# Designing a minibinder around a tryptophan

A tryptophan offers its broad, flat ring from a strand of the putative head-tail joining protein of Acidovorax radicis. It is the only tryptophan in the site considered here, which also spans loops and short helical stretches. The binder is a helical miniprotein of 92 residues.

Target sequence: MQAGRISLKCLLQQPSGAVDELQQPIPDDWVTIAEPWCDPVSQSGIEAIRAGADTSVVRVSMGMRARAGVTAAMRLVGKYSGTVYQIEAVLPDNRDRSRMFLVCKVVS

Starting binder: SAEVSRQLARVERLIARVKQLRYNPNAQQQLLVQLRAIEDVLQGAQGGDPPDDDFNEDIIELLEIMINELEEVIDELEEEEEEEEEEEHHHH

Predicted structure:
């Protein structure tokens, strides 16, 4: 299928590091550090939907240009849709070292 | 382009339909993920920030095919939910 040719612009975000007066991290306070083009590589297929395959969590693998410093504390956000992809794993592309994959859980 | 705008309007209408599904929550979530990814690609192309240098008529045709397939799934789920809703009112 054509998933490797379809790219969306994402916001790569990390926690701001801001804390409240009790030194507690401020929740959902994110800063954008980059806007990579992301290729969704492993989305649930239409056939899984038709077969009634149930999963409580939708996962997407996002391919992008390799970038230092990406961690599972970060997230991707679809620039226009606002869809949040929480990063669960950061993997190198063993076939192309200029690229990397981010295993993400979709958070609605 | 006019084709991008037409497909984006389709996607927005499909998203609204998917949000009304009540008996298939996992399918609903998977459909929204796929439709919103397509929405991001189309809105990027519309905003003068296309996803890459290769965004062209071939990519638009691929997106249309994907949207058609998603619409078919949505049609099928809506029919199933209509049948399930009738059974609840008739038998239970």
């Amino acid at each position: 299928m054509q998933a490797g040719r379809i790219s969306l612009k994402c916001l790569l975000q990390q926690p701001s590091g801001a804390v409240d007066e009790l030194q507690q991290p401020i929740p959902d306070d994110w800063v954008t550090i980059a806007e990579p083009w992301c290729d969704p590589v492993s989305q649930s297929g239409i056939e899984a939907i038709r077969a009634g395959a149930d999963t409580s969590v939708v996962r997407v693998s996002m391919g992008m240009r390799a970038r230092a410093g990406v961690t599972a504390a970060m997230r991707l956000v679809g620039k226009y849709s606002g869809t949040v992809y929480q990063i669960e794993a950061v993997l190198p592309d063993n076939r192309d070292r200029s690229r990397m994959f981010l295993v993400c859980k979709v958070v609605s | 382009s006019a084709e991008v705008s037409r497909q984006l309007a389709r996607v927005e209408r499909l998203i609204a339909r998917v949000k009304q599904l009540r008996y298939n929550p996992n399918a609903q979530q998977q459909l929204l993920v796929q439709l919103r990814a397509i929405e991001d690609v189309l809105q990027g192309a519309q905003g003068g920030d296309p996803p890459d240098d290769d965004f062209n008529e071939d990519i638009i045709e691929l997106l249309e095919i994907m949207i058609n397939e998603l619409e078919e799934v949505i049609d099928e789920l809506e029919e199933e939910e209509e049948e399930e809703e009738e059974e609840e009112h008739h038998h239970h």

All structures and effects described here come from computation, and none has been measured. Each candidate carries substitutions in the binder and is compared with the incumbent, the best design so far.

## 1. D52P

Problem: What happens when D52P puts a proline in the loop between the binder's second and third helices?

Solution: Predicted binding is stronger, and the candidate becomes the incumbent. The aspartate only grazes target S7 and W37, whereas the proline rests against W37, taking over from binder P51. Its nonpolar ring probably suits the tryptophan better than a charged group does. Farther away, binder N26 and Q29 gain contacts with target A53 and S56, respectively.

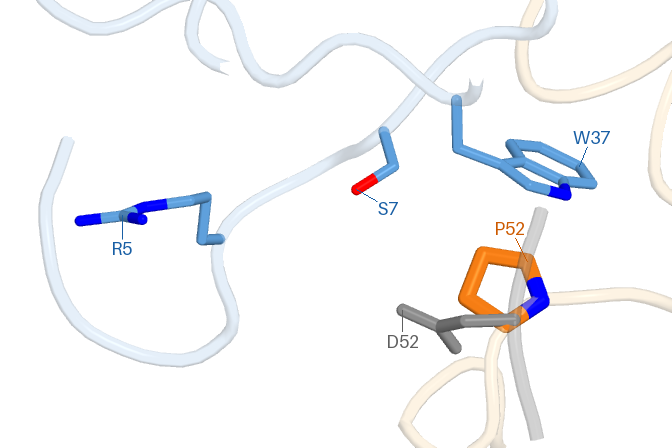
D52P near target R5, S7 and W37, with the old side chain in gray, the new in orange and target residues in blue. Here and below, any dashes link polar atoms that lie close in one sampled model; some don't hold up in repeat predictions, and the text doesn't count them.

## 2. D49M/M66F/E72Q

Problem: How does the design respond to D49M/M66F/E72Q, which alters the loop and the third helix?

Solution: It is predicted to bind far more weakly, with no reliable placement on the target. In the incumbent, binder D49 forms a salt bridge with target K79 and a hydrogen bond to target Y80, and methionine can replace neither. Binder M66 touches target M1, and binder E72 brushes target R50. Losing the loop's acid is a plausible cause, but the three effects cannot be separated.

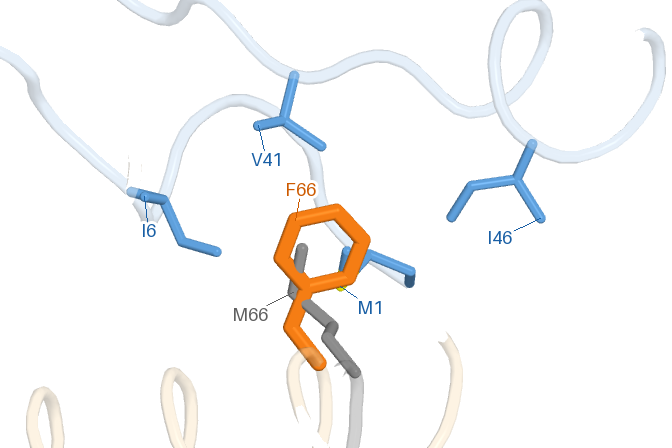
M66F with target M1, I6, V41 and I46.

## 3. G44A/D49E/P50K

Problem: What follows from G44A/D49E/P50K, in the second helix and the loop after it?

Solution: The combination is expected to enhance affinity and joins D52P in the incumbent. The glycine hardly reaches target Y80, but alanine's methyl group meets both Y80 and W37. Glutamate, one carbon longer than aspartate, keeps the bonds to target K79 and Y80, adds a salt bridge to K9 and touches W37. It also sheds the aspartate's close approach to the like-charged target E35. Binder K50, like the proline before it, only skims W37, while binder P51 regains that ring. Positions 44 and 49 look like the contributors, though neither is tested alone.

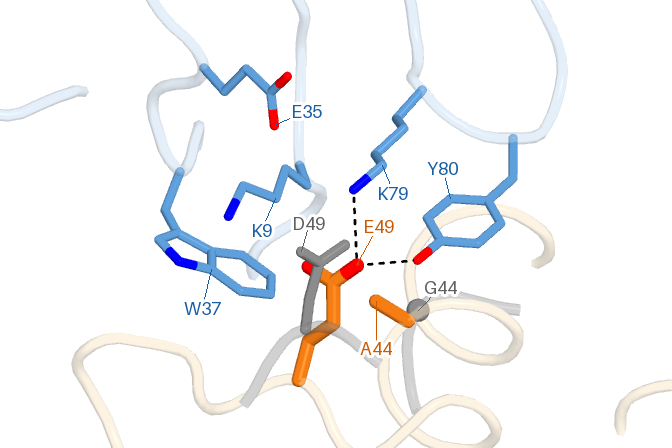
D49E and G44A among target K9, E35, W37, K79 and Y80.

## 4. K50T/L63Y/I65Y

Problem: How does K50T/L63Y/I65Y fare, with a threonine in the loop and two tyrosines in the third helix?

Solution: Predicted binding is much weaker. Binder Y63 makes fuller contact with target I6 than leucine does, position 50 stays marginal and position 65 still has no lasting partner. Elsewhere, binder D40, P52 and I59 lose their packing against target Y80, W37 and R5, respectively. The added bulk may shift the binder's seating, at a cost that one new contact cannot repay.

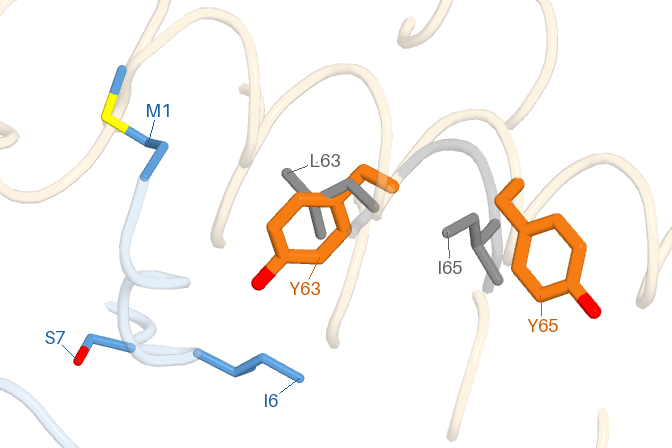
L63Y and I65Y near target M1, I6 and S7.

## 5. N26G/Q43M/L62R

Problem: What does N26G/Q43M/L62R, spread over the second and third helices, do?

Solution: Predicted binding is about the same, so the incumbent stays. Binder N26 hydrogen-bonds to the backbone of target A53 and S56, while glycine makes one backbone bond to T55 instead. Methionine lies against target Y80 as glutamine does. Binder R62 bonds to the backbone of target R5 but brings two positive charges close together. Gains and losses may cancel.

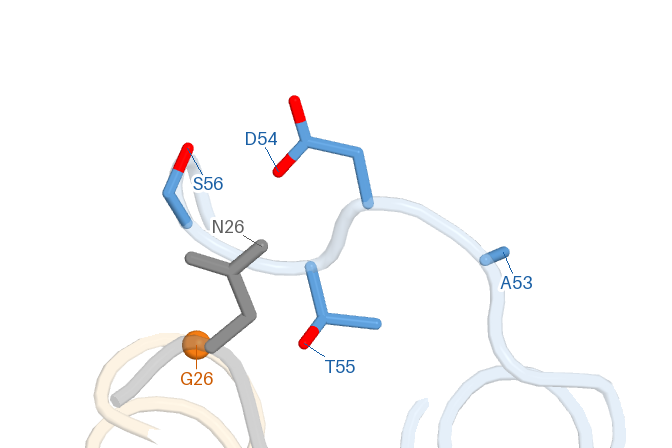
N26G beside target A53, D54, T55 and S56.

## 6. L62R

Problem: What is the effect of L62R alone, in the third helix?

Solution: Expected affinity is essentially unchanged. Leucine has only glancing contact with target Q2 and I6. Arginine again finds the backbone of target R5, but binder I59 and M66 lose touch with target R5 and M1. An extra hydrogen bond need not bring a net gain.

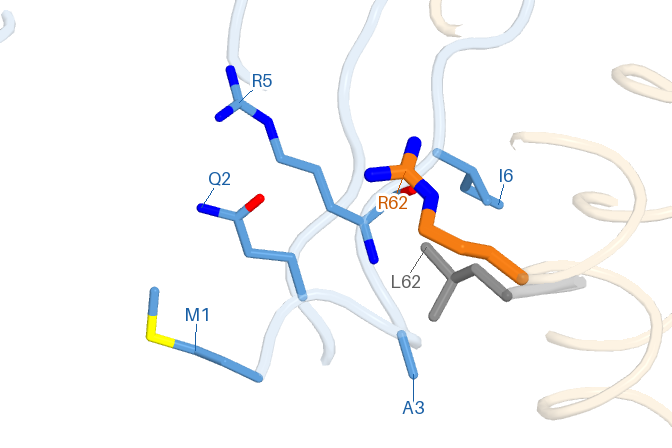
L62R with target M1, Q2, A3, R5 and I6.

## 7. D40V

Problem: What if D40V trades an acid for a hydrophobic side chain in the second helix?

Solution: This substitution is expected to reduce affinity sharply, and the complex can no longer be modelled with confidence. Binder D40 nestles among target L8, G78, Y80 and S81, hydrogen-bonding to the backbone of Y80 and S81 and to the serine side chain. A carboxylate is well suited to accept such bonds, and valine's side chain can accept none. The aspartate therefore appears to be an anchor.

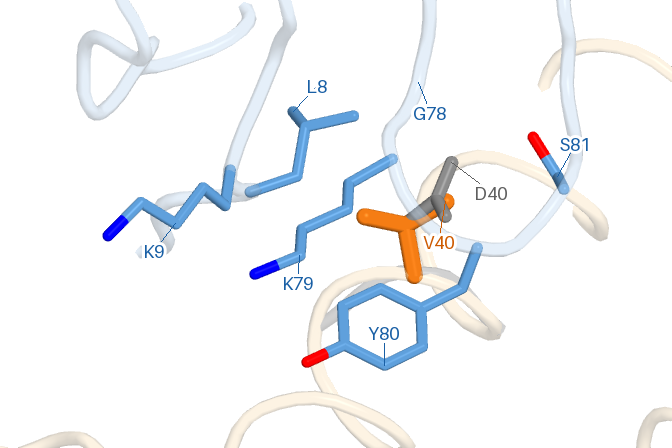
D40V, overlaid on the incumbent's pose, with target L8, G78, K79, Y80 and S81.

## 8. A44F/E49Q/E76Y

Problem: Where does A44F/E49Q/E76Y lead, with two aromatic rings added to the helices and an amide to the loop?

Solution: The candidate is predicted to bind much more weakly, and its position on the target is uncertain. Phenylalanine may be too large for the place binder A44 occupies against target W37 and Y80. Neutral glutamine cannot keep binder E49's salt bridges to target K9 and K79. Binder E76 only fringes target R50, making it a less obvious suspect, but no cause is isolated.

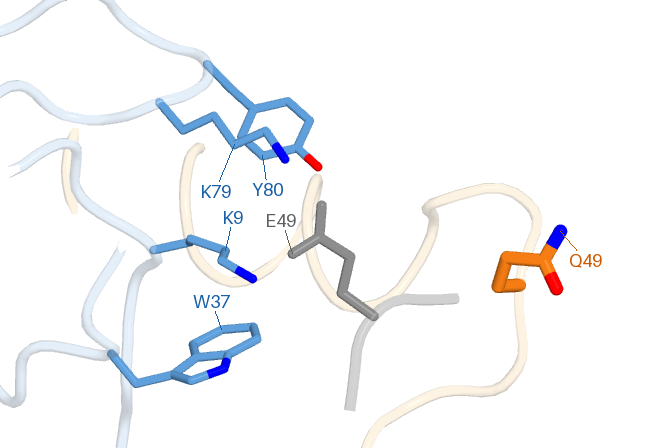
E49Q, overlaid on the incumbent's pose, with target K9, W37, K79 and Y80.

## 9. D40V/Q43N/I65M

Problem: How does the valine behave with two more helix substitutions, in D40V/Q43N/I65M?

Solution: Predicted binding is again far weaker, with no trustworthy complex. In the incumbent, binder Q43 leans on target Y80 and binder I65 has no consistent contact. D40V alone gives a similar result, so it is enough to explain this one, and its companions do not rescue it.

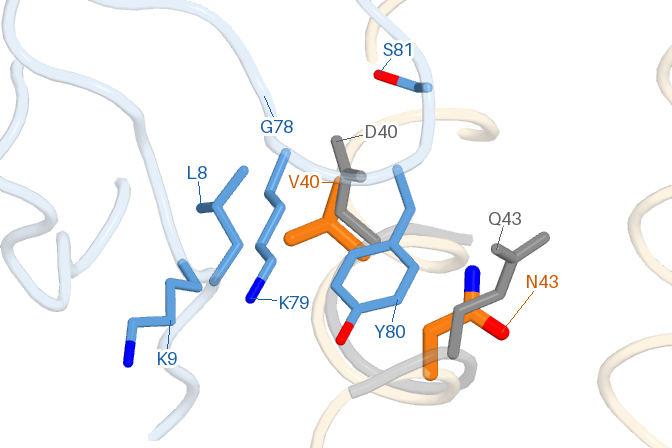
D40V and Q43N, overlaid on the incumbent's pose, with target L8, G78, K79, Y80 and S81.

## 10. L31F

Problem: What comes of enlarging a hydrophobic side chain in the second helix with L31F?

Solution: The design is predicted to bind more weakly. Both side chains meet target I49, so the ring gains no new partner. Meanwhile binder N26 loses its packing with target A53 and S56 and its hydrogen bond to the S56 backbone. The larger ring may nudge this end of the helix out of place.

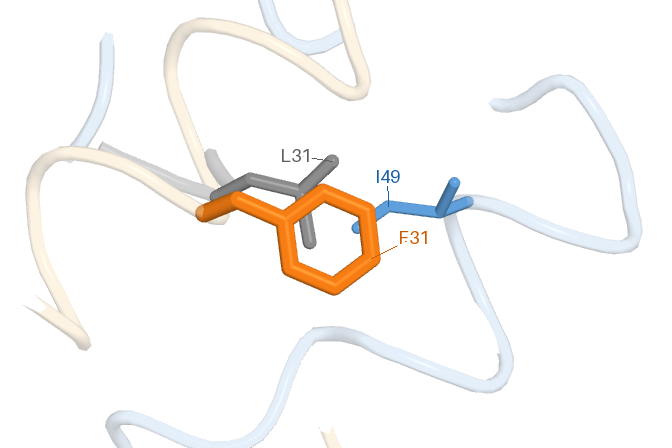
L31F beside target I49.

## 11. V33Q/Q34L/K50Q

Problem: What does V33Q/Q34L/K50Q, in the second helix and the loop, do to the design?

Solution: Expected affinity drops steeply, and the predicted arrangement is unreliable. Binder V33 sits against target V58 and V106, a nonpolar patch that probably suits glutamine poorly. Binder Q34 has only light contact with target G45 and I46, as does binder K50 with W37. V33Q is the likeliest cause, though it is not tested alone.

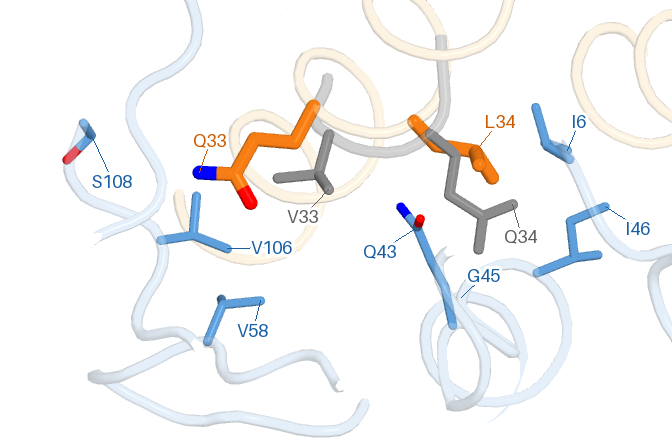
Q34L and V33Q with target I6, G45, I46, V58 and V106.

## 12. K50M/P51V/L77Q

Problem: How does K50M/P51V/L77Q turn out, with two substitutions in the loop and one in the third helix?

Solution: Predicted binding is far weaker, and no dependable binding mode emerges. Binder P51 lies against target W37, while binder K50 and L77 scarcely reach target W37 and I49, respectively. Removing the proline may loosen the loop, and losing the leucine may disturb the binder's own fold, but the contacts cannot settle this.

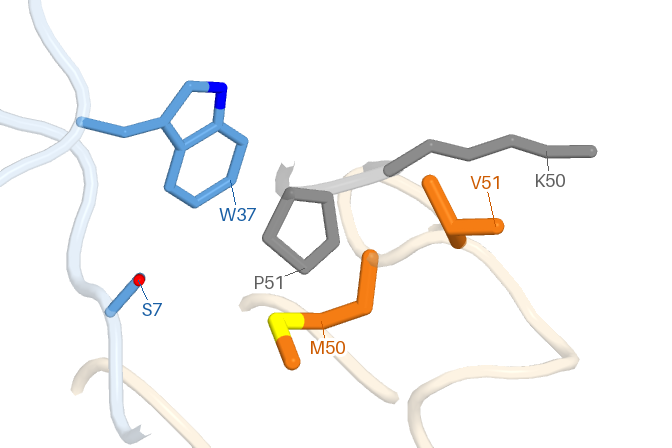
K50M and P51V near target S7 and W37.

## 13. N26D/Q34S/D40Q

Problem: What results from N26D/Q34S/D40Q, three polar exchanges along the second helix?

Solution: They are expected to reduce affinity greatly, leaving the binder's placement in doubt. Binder N26 holds the target's A53–S56 loop, and binder Q34 makes little contact. Glutamine at 40 can form hydrogen bonds, but it is longer than aspartate and uncharged, so it may fit poorly against target Y80 and S81. That agrees with the valine result, although the other substitutions could contribute.

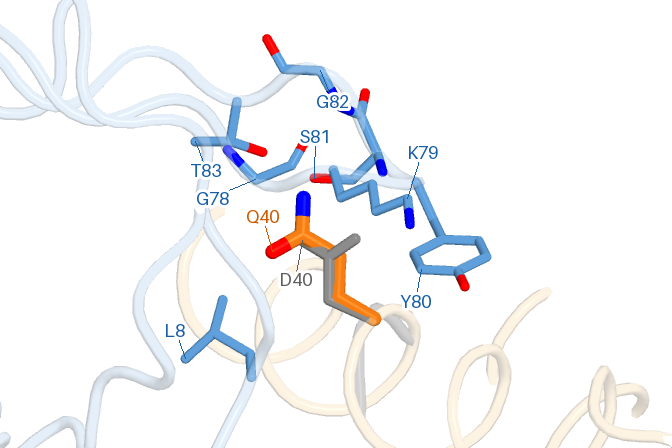
D40Q, overlaid on the incumbent's pose, with target L8, G78, Y80, S81 and T83.

## 14. N26D/L62Y/M66D

Problem: What happens when N26D is paired with substitutions in the third helix, in N26D/L62Y/M66D?

Solution: Predicted binding stays about level. Binder D26 still holds the target loop, through the backbone of T55 and S56, which makes it a less likely cause of the previous result. Binder Y62 finds no stable partner, and position 66 trades target M1 for Q2. Binder D54 gains a salt bridge to target R65 and binder F55 reaches target W37, yet the candidate does not displace the incumbent.

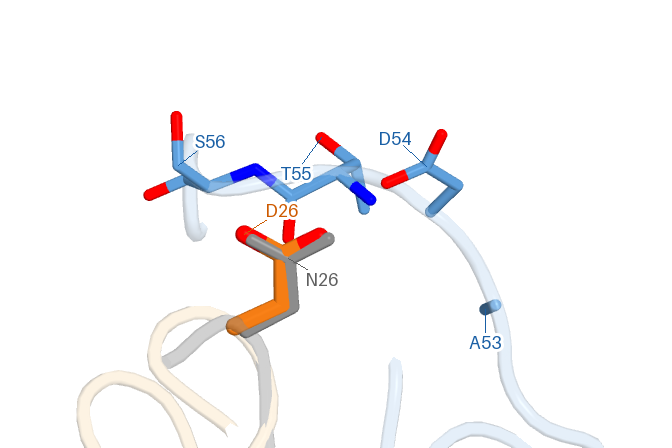
N26D beside target A53, D54, T55 and S56.

## 15. Q29S

Problem: What is the effect of shortening a side chain early in the second helix with Q29S?

Solution: The candidate is predicted to bind about as tightly as the incumbent. Serine keeps glutamine's contact with target S56 but not with V58. Binder M66 also leaves target M1, and binder E72 loses its salt bridge to target R50. These contacts seem to contribute little.

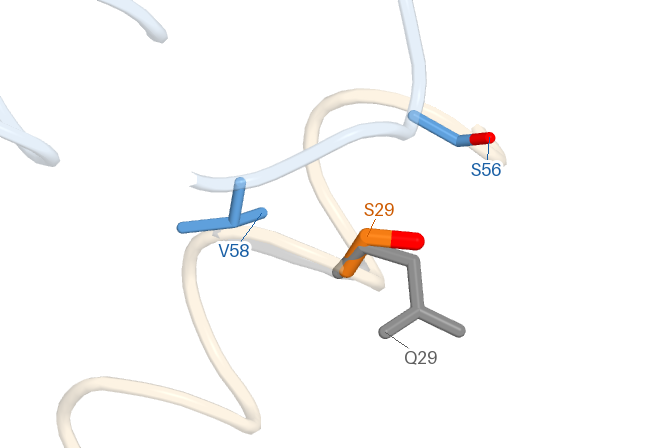
Q29S with target S56 and V58.

## 16. Q43N

Problem: What does Q43N, near the end of the second helix, do by itself?

Solution: Expected affinity hardly changes. The shorter amide still reaches target Y80, while binder P51 gains target S7 and binder I59 loses target R5. This tolerance supports D40V as the cause in candidate 9.

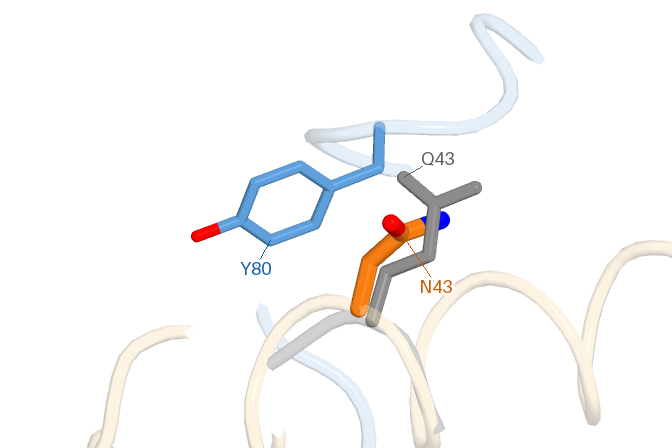
Q43N beside target Y80.

## 17. A37V

Problem: How does A37V, midway along the second helix, affect the design?

Solution: Predicted binding is much as before, and the incumbent stays. Alanine lies at the edge of contact with target L8 and Y85, whereas valine reaches target P40. There appears to be room for the larger side chain, but no clear reward.

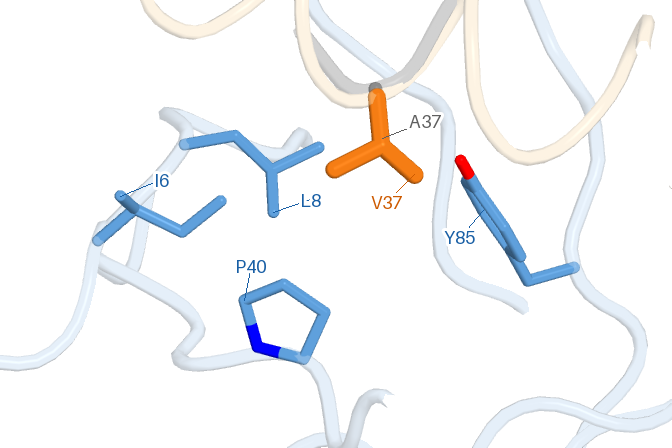
A37V with target I6, L8, P40 and Y85.

## What the target wants

The best design is candidate 3, carrying G44A/D49E/P50K/D52P. It is predicted to bind far more tightly than the starting binder, with a confidently modelled interface.

Final binder: SAEVSRQLARVERLIARVKQLRYNPNAQQQLLVQLRAIEDVLQAAQGGEKPPDDFNEDIIELLEIMINELEEVIDELEEEEEEEEEEEHHHH

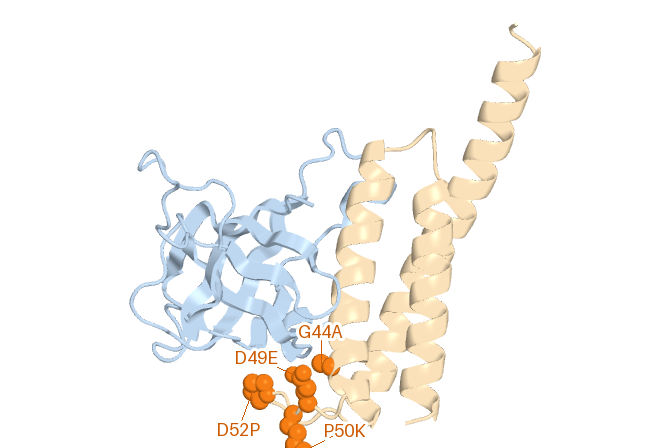
The final complex, with the target in pale blue, the binder in pale orange and side chains that differ from the start as orange spheres.

The predictions favor an aspartate at binder position 40, hydrogen-bonded to target Y80 and S81, and a glutamate at 49 that reaches target K9 and K79. Around target W37 they favor compact nonpolar groups: alanine at binder position 44 and prolines at 51 and 52. Binder V33 against target V58 and V106, and binder L31 against target I49, supply aliphatic packing along the second helix. Binder L70 and V73 also meet target I46, but their importance is untested.

Binder positions 26, 29, 37, 43 and 62 tolerate the alternatives noted above without a predicted gain. The clearest things to avoid, each shown by a single substitution, are valine at 40 and phenylalanine at 31. With less certainty, because the substitutions come in groups, the predictions also argue against removing the charge at 49, a large ring at 44, a polar side chain at 33, replacing the proline at 51, and paired tyrosines at 63 and 65.